User: What is the target?

Advisor: It is an NTR domain-containing protein from Clupeoidei, possibly just one domain of it. The site combines a greasy N-terminal helix, the loop after it and a patch of strands.

User: Here are the sequences.

Target: MRLDVYWLAALALCLVVLSPHADADDRVKCPEKCSPQKAGVRSLAELAKEACSKSMKFAYQVQVENVESTSSTDAYNVTVLESFKEGGVEDPIDETRVFLSRPTCKTNLNLKTGGIYLIMGKNAQQVAGKYHYLFDDHTWVQYWPTDAEGTTNTYKNQYDNLEQFRQDMEFGCKSR

Starting minibinder: SEDFLSLSAEELFEILQERAEEVIEEIKDFDPDTLQKIIDMLKKFAEKNPENRDAVAYLILLIKILKEEKEEEQ

Predicted starting complex, target first:
């Protein structure tokens, strides 16, 4: 512990001291498709095609449990309700996972505690035995209306399209 | 350059997580093998410091994106 802590401290000290005032380049962009202003029916063929792309590493229906924020990151603790991508990085149904985000993405993400979402993305990394996920500009985030909301004019089409997506992904990506 | 040597390892780690994107900017010219060594060191740190796991995972993900971008360019 002390040696690896000293290595980490030396790395931080060396990097910060060598350039104490570097203009940060926003290497991680926020998801564009998480904006609530574009709430509406997503193309069903687009959803399944995106989920089945070889570069897409996961596609989950999740429920947001809470958000733990620091000055540098927001950590979204979610329960994975369903896993749609056969052969993805893992299959963590009924388990919790952490999705990490720049704090500046909070407004665009607009994720509500208790809300259910489809999240698909390309960046995941196993750390200390558990996968962690990143919200970036390759991450698809889509609100999943409740059954009750799905009966309303506002959400019926969105709900029906997501339920069709669930059916389309039932047997994985071997749709041909 | 001044009193960084007086900081505890915990305080230095807090700087690293607070300024993660600045750290990425400083290491962006490192070759992919060096970036991977940093990732491996951070993974070991996370195993021994579970209270910092999420912050370390964020750094690892940023460095992994940088490494993959450099491999695609060359």
């Amino acid at each position: 512990m002390r040696l690896d802590v000293y290595w980490l401290a030396a790395l931080a000290l060396c990097l910060v001291v060598l350039s104490p005032h570097a203009d940060a380049d926003d290497r991680v962009k926020c998801p564009e498709k998480c904006s609530p202003q574009k709430a509406g029916v997503r193309s069903l063929a687009e959803l399944a095609k995106e989920a089945c792309s070889k570069s897409m590493k996961f596609a989950y229906q999740v429920q947001v449990e809470n958000v733990e924020s620091t000055s540098s990151t927001d950590a979204y603790n979610v329960t994975v309700l369903e896993s749609f991508k056969e052969g993805g990085v893992e299959d963590p149904i009924d388990e919790t996972r952490v999705f990490l985000s720049r704090p500046t993405c909070k407004t665009n993400l607009n994720l509500k505690t208790g809300g259910i979402y489809l999240i698909m993305g390309k960046n995941a990394q196993q750390v200390a035995g558990k996968y962690h996920y990143l919200f970036d500009d390759h991450t698809w985030v889509q609100y999943w209306p409740t059954d009750a909301e799905g009966t309303t004019n506002t959400y019926k089409n969105q709900y029906d399209n997501l339920e069709q997506f669930r059916q389309d992904m039932e047997f994985g990506c071997k749709s041909r | 350059s001044e009193d960084f040597l007086s900081l505890s390892a915990e305080e230095l780690f807090e700087i690293l997580q607070e300024r993660a994107e600045e750290v990425i900017e400083e290491i962006k010219d490192f070759d992919p093998d060096t970036l991977q060594k940093i990732i491996d060191m951070l993974k070991k740190f996370a195993e021994k410091n579970p209270e910092n796991r999420d912050a370390v995972a964020y750094l690892i993900l940023l460095i992994k994106i940088l490494k993959e971008e450099k491999e695609e360019e060359q």

How are changes judged?

Advisor: All structures and binding outcomes come from a prediction model, not from lab measurements. Each trial changes the binder and is compared with the parent sequence, the best so far.

User: What does K44N/A57E/I65L do?

Advisor: It ranks far worse, and no reliable binding pose emerges. Binder Ala57 sits against target Val127 and His132, where a larger, charged glutamate may fit poorly, but the three changes cannot be separated.

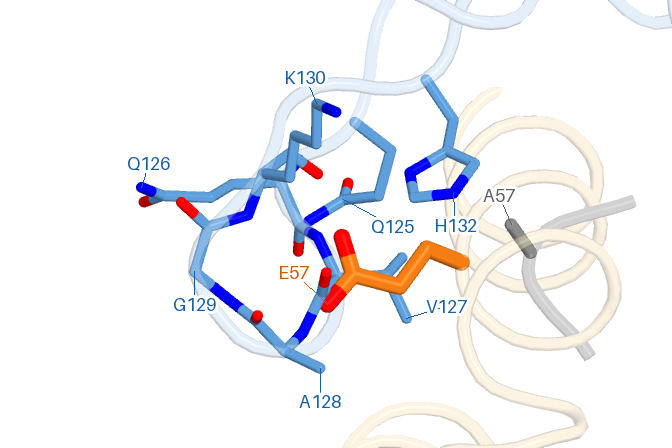
A57E overlaid on the parent pose near target Val127 and His132, with the old side chain gray, the new orange and target residues blue. These views use one predicted model apiece and draw its polar contacts as dashes; a bond that most other predictions lack is treated as absent in the text.

User: And L42V/I65F/E69P?

Advisor: Predicted affinity is much lower, with the pose uncertain. Proline removes binder Glu69's salt bridge to target Arg27 and may distort the helix. Phenylalanine could also crowd target Asn123 and Leu134, where binder Ile65 rests.

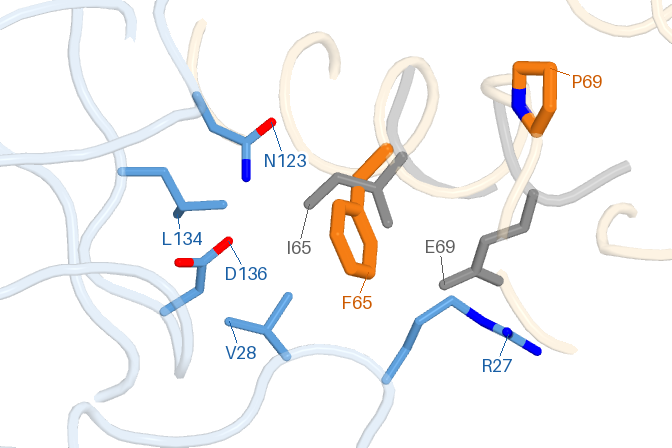
I65F/E69P overlaid on the parent pose near target Arg27, Asn123 and Leu134.

User: What about F4L/R53A/L61F?

Advisor: This is predicted to be helpful and becomes the parent sequence. Binder Phe61 keeps leucine's contacts, including target His132, Tyr133 and Leu134, and adds Leu100, suggesting that the ring fills this patch better. Binder Leu4 retains its partners, while Ala53 gives up most of arginine's packing. No single change can be credited.

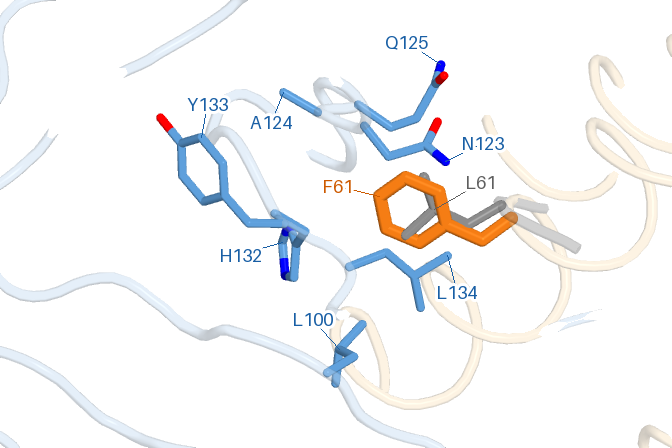
L61F among target Leu100, His132, Tyr133 and Leu134.

User: How does I24L/M41S fare?

Advisor: It is predicted to be harmless, ranking about the same, and is not kept. In a shifted pose, binder residue 24 leaves target Arg27, and residue 41 trades target Asp4 and Trp7 for Leu8. Neither original side chain appears essential here.

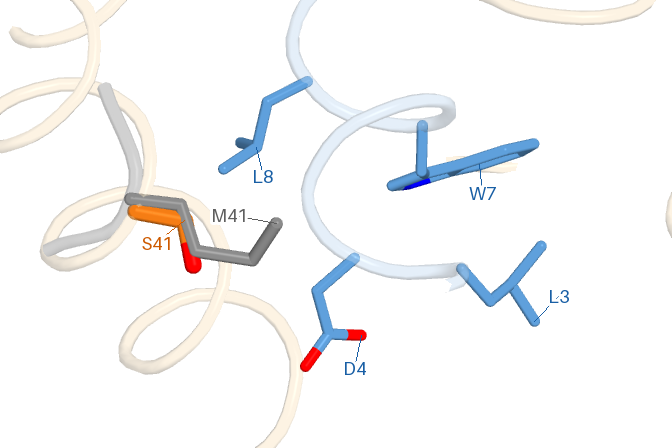
M41S near target Asp4, Trp7 and Leu8.

User: And K37E alone?

Advisor: It is predicted to bind more tightly and is carried forward. Neither side chain holds a steady target contact, so the contacts leave the gain unexplained. A more favorable charge near target Arg2 is one possibility.

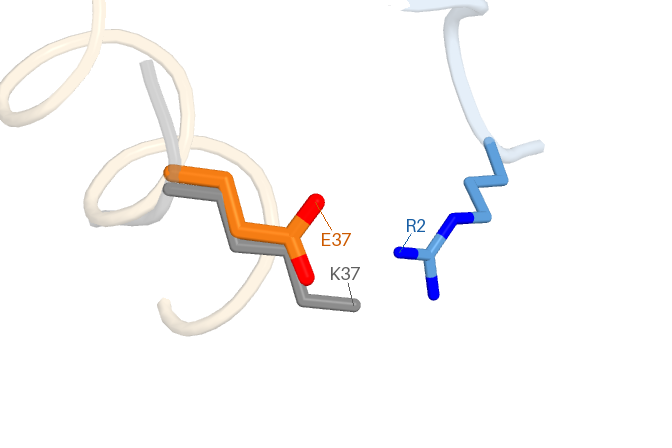
K37E with target Arg2.

User: What happens with V23L/A46M/A53Q?

Advisor: It ranks far worse. Binder residue 23 loses its light touch on target Leu11, Met46 presses on target Val127, and Gln53 only grazes target His132. The pose moves and binder Asp54 loses its hydrogen bond to that histidine, perhaps through crowding.

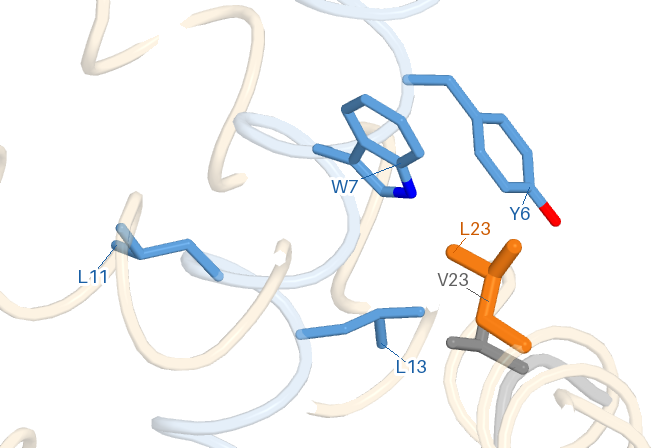
V23L near target Trp7, Leu11 and Leu13.

User: And V23A/E69Q?

Advisor: Predicted affinity is lower. Binder Ala23 meets target Leu15 in place of Leu11. Neutral Gln69 still lies against target Arg27 but cannot form a salt bridge, a plausible cost that this pair does not isolate.

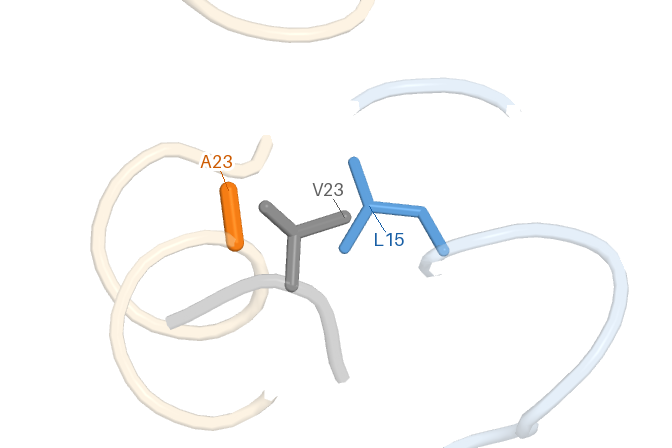
V23A beside target Leu15, with the parent overlaid on the new pose.

User: What does L59Y/F61Y do?

Advisor: It is predicted to be very harmful, leaving no dependable pose. Binder Phe61 nestles among target Leu100, His132 and Leu134, where an added hydroxyl may lack room or a partner. Binder Leu59 has no steady target contact, but tyrosine there could disturb the fold.

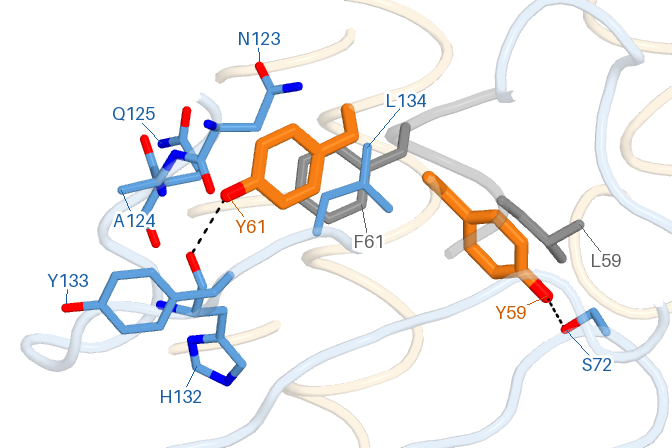
L59Y/F61Y overlaid on the parent pose near target Ser72, His132 and Leu134.

User: How about Q17N/E26H?

Advisor: It ranks better and becomes the parent sequence. Neither old side chain holds a steady target contact. With the pose shifted, binder Asn17 hydrogen-bonds to target Ser72, and His26 rests on target Cys14 and Ser19. Binder Arg19 also gains a hydrogen bond to target Leu15's backbone. Either change could be responsible.

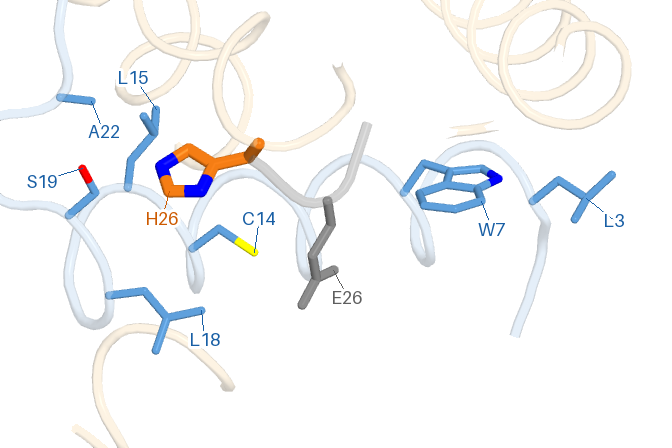
E26H near target Cys14, Leu15 and Ser19.

User: And I15T/L16M/L66R?

Advisor: This is predicted to bind more weakly. Binder Thr15 loses isoleucine's contact with target Ala12, while Met16 keeps Ala12 but loses target Leu8 and Leu11. Binder Arg66 brings positive charge close to target Arg27. Both thinner hydrophobic packing and repulsion may contribute.

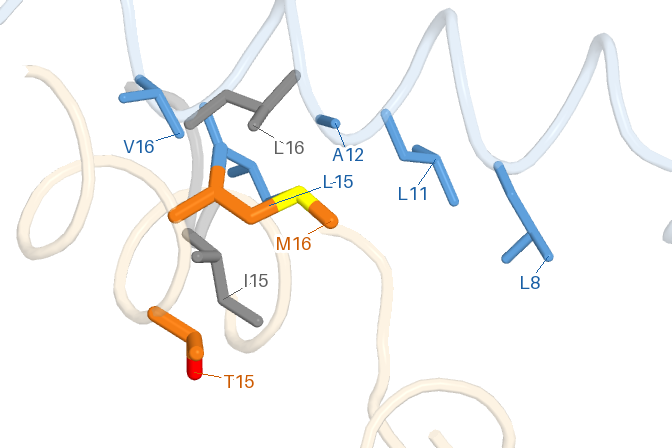
I15T/L16M near target Leu8, Leu11 and Ala12, with the parent overlaid on the new pose.

User: What about R19F/A53Q?

Advisor: It ranks worse. Binder Phe19 cannot make arginine's hydrogen bonds to the backbone of target Leu15 and Ser19, and settles on target Leu8, Ala9 and Ala12 instead. Binder Gln53 gains a hydrogen bond to target His132, but the pose shifts and binder Leu4 and Leu12 lose helix contacts, which may outweigh the gains.

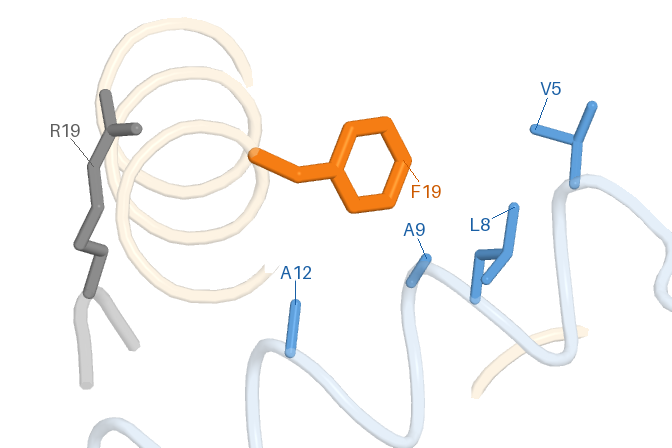
R19F near target Leu8, Ala9 and Ala12, with the parent overlaid on the new pose.

User: And E18Q/V23A/L62I?

Advisor: The combination is predicted to be harmful. Binder residue 18 loses a faint contact with target Ser71, Ala23 gives up valine's packing on target Leu11 and Leu15, and residue 62 moves from target Val28 to Ala24. The lost hydrophobic contacts are plausible causes.

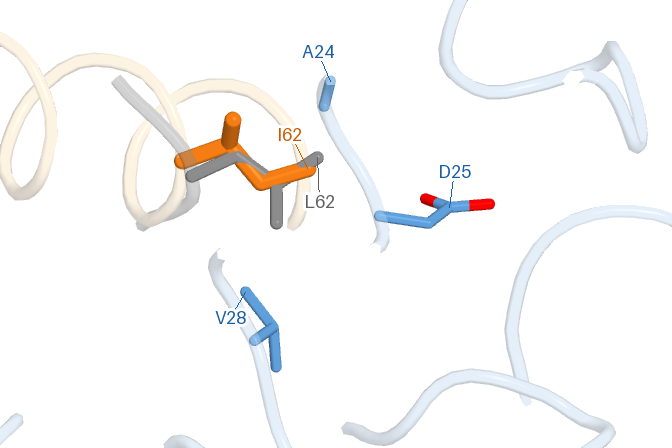
L62I near target Ala24, Asp25 and Val28.

User: What does V23I do alone?

Advisor: Predicted affinity is lower. Despite being larger, binder Ile23 keeps no steady hold on target Leu11 or Leu15, and other helix contacts disappear. Together with the leucine and alanine trials, this suggests that valine's size suits the spot.

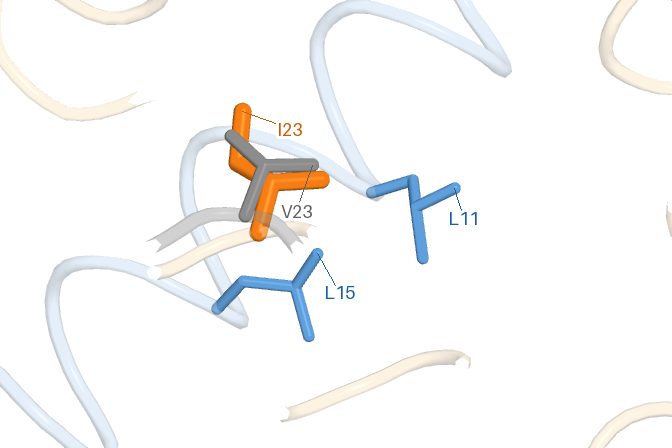
V23I beside target Leu11 and Leu15.

User: And A46D?

Advisor: It ranks far worse. Binder Ala46 only brushes target Val127 and Ala128, whereas aspartate packs on the valine and hydrogen-bonds to the alanine's backbone. Burying a charge may cost more than that bond returns. The earlier methionine variant also fits a preference for something small.

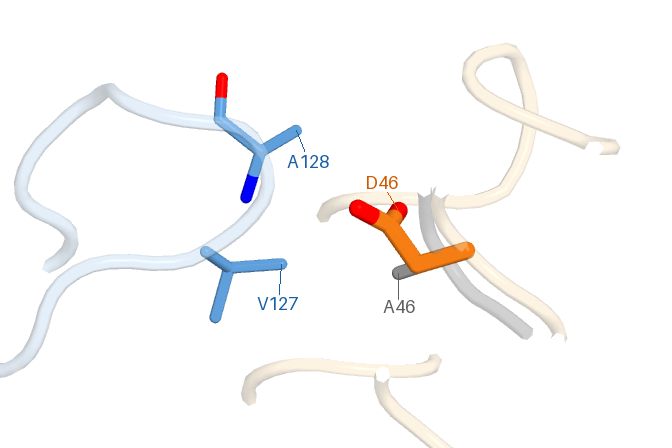
A46D beside target Val127 and Ala128.

User: How does L62W fare?

Advisor: It is predicted to bind more weakly. Binder residue 62 leaves target Val28 for Ala22 and Arg27, hydrogen-bonding to Ala22's backbone. The pose shifts and binder Leu4 and Leu12 lose helix contacts. As with isoleucine, the shape may suit Val28 less well than leucine's does.

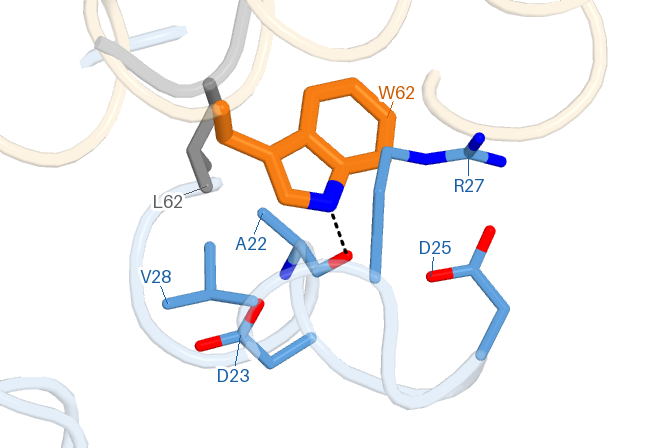
L62W near target Ala22, Arg27 and Val28.

User: And E22D?

Advisor: It ranks worse. Binder Asp22 still touches target Ala22, but neighboring binder Glu21 loses its backbone hydrogen bond with target Asp25. Charge is unchanged, so length or aspartate's weaker helix preference may matter.

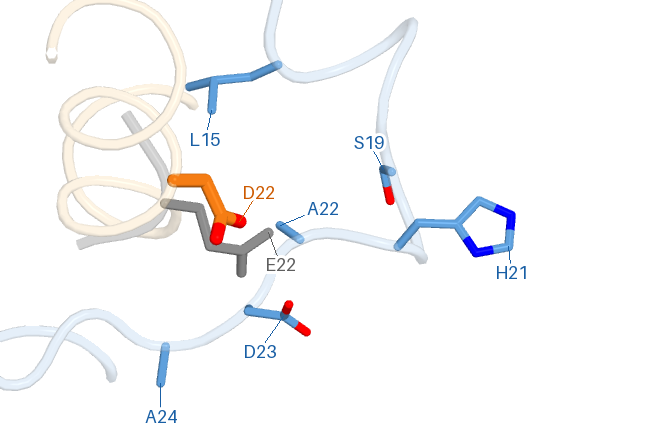
E22D near target Ser19, His21 and Ala22.

User: What about N17Y/E22R?

Advisor: Predicted affinity is lower. Binder Tyr17 loses asparagine's hydrogen bonds to target Ser72, and Arg22 loses glutamate's contact with target Ala22. Neither finds a steady new partner, and either loss could matter.

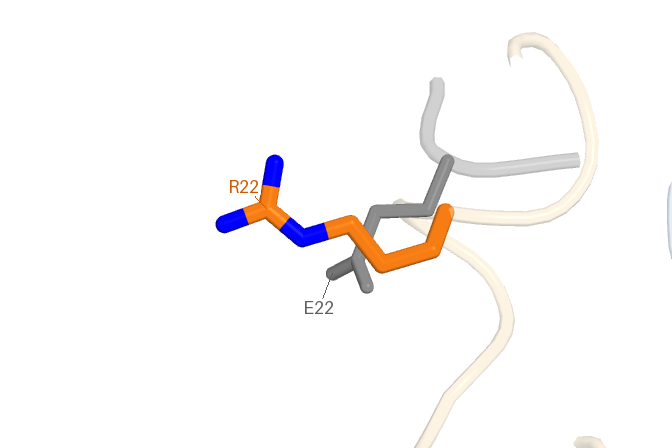
E22R with the parent overlaid on the new pose and no target residue close enough to draw.

User: And E22L?

Advisor: It is predicted to be harmful. Binder Leu22 loses target Ala22, the pose shifts, and binder Leu4, Leu12 and Phe13 lose helix contacts. Leucine favors helices, so helix preference alone cannot explain this position. Glutamate's length and charge together may be what suits it.

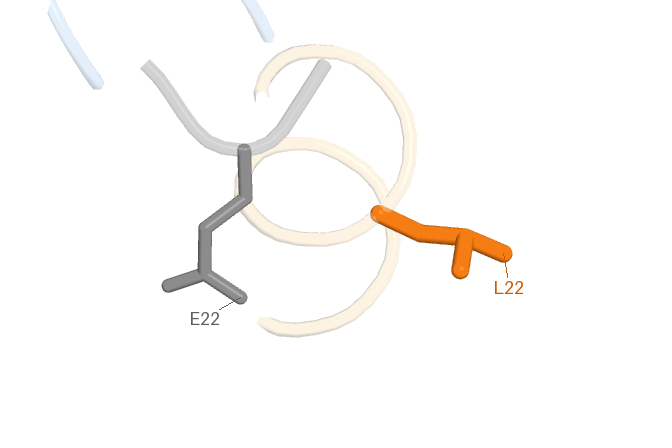
E22L with the parent overlaid on the new pose and no target residue close enough to draw.

User: Which design is best overall?

Advisor: The one carrying F4L/Q17N/E26H/K37E/R53A/L61F. It ranks far better than the start, with a confidently predicted interface.

Final sequence: SEDLLSLSAEELFEILNERAEEVIEHIKDFDPDTLQEIIDMLKKFAEKNPENADAVAYLIFLIKILKEEKEEEQ

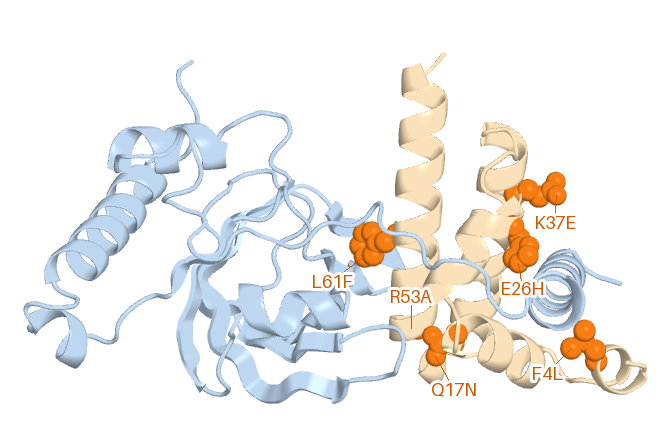
The final complex, with the target pale blue, the binder pale orange and changed side chains as orange spheres.

User: What does this target want from a binder?

Advisor: The predictions favor hydrophobic cover on two surfaces. Binder Leu4, Leu12, Phe13, Ile15, Leu16, Val23 and Phe45 line the target helix from Leu8 to Leu15. Binder Tyr58 and Phe61 cover the strands around target Leu100 and Leu134, with binder Leu62 on target Val28 nearby.

Polar contacts flank these surfaces. Binder Asn17 hydrogen-bonds to target Ser72, Arg19 to the target helix's backbone and Asp54 to target His132. Binder Glu21, Lys48 and Glu69 form salt bridges with target Arg102, Asp4 and Arg27, respectively.

Single changes support glutamate at binder positions 22 and 37, valine at 23, alanine at 46 and leucine at 62. Grouped changes suggest, less firmly, avoiding charge at binder position 57, tyrosine at 61 and positive charge facing target Arg27. New contacts alone are no guarantee of tighter predicted binding, especially when they disturb packing on the target helix.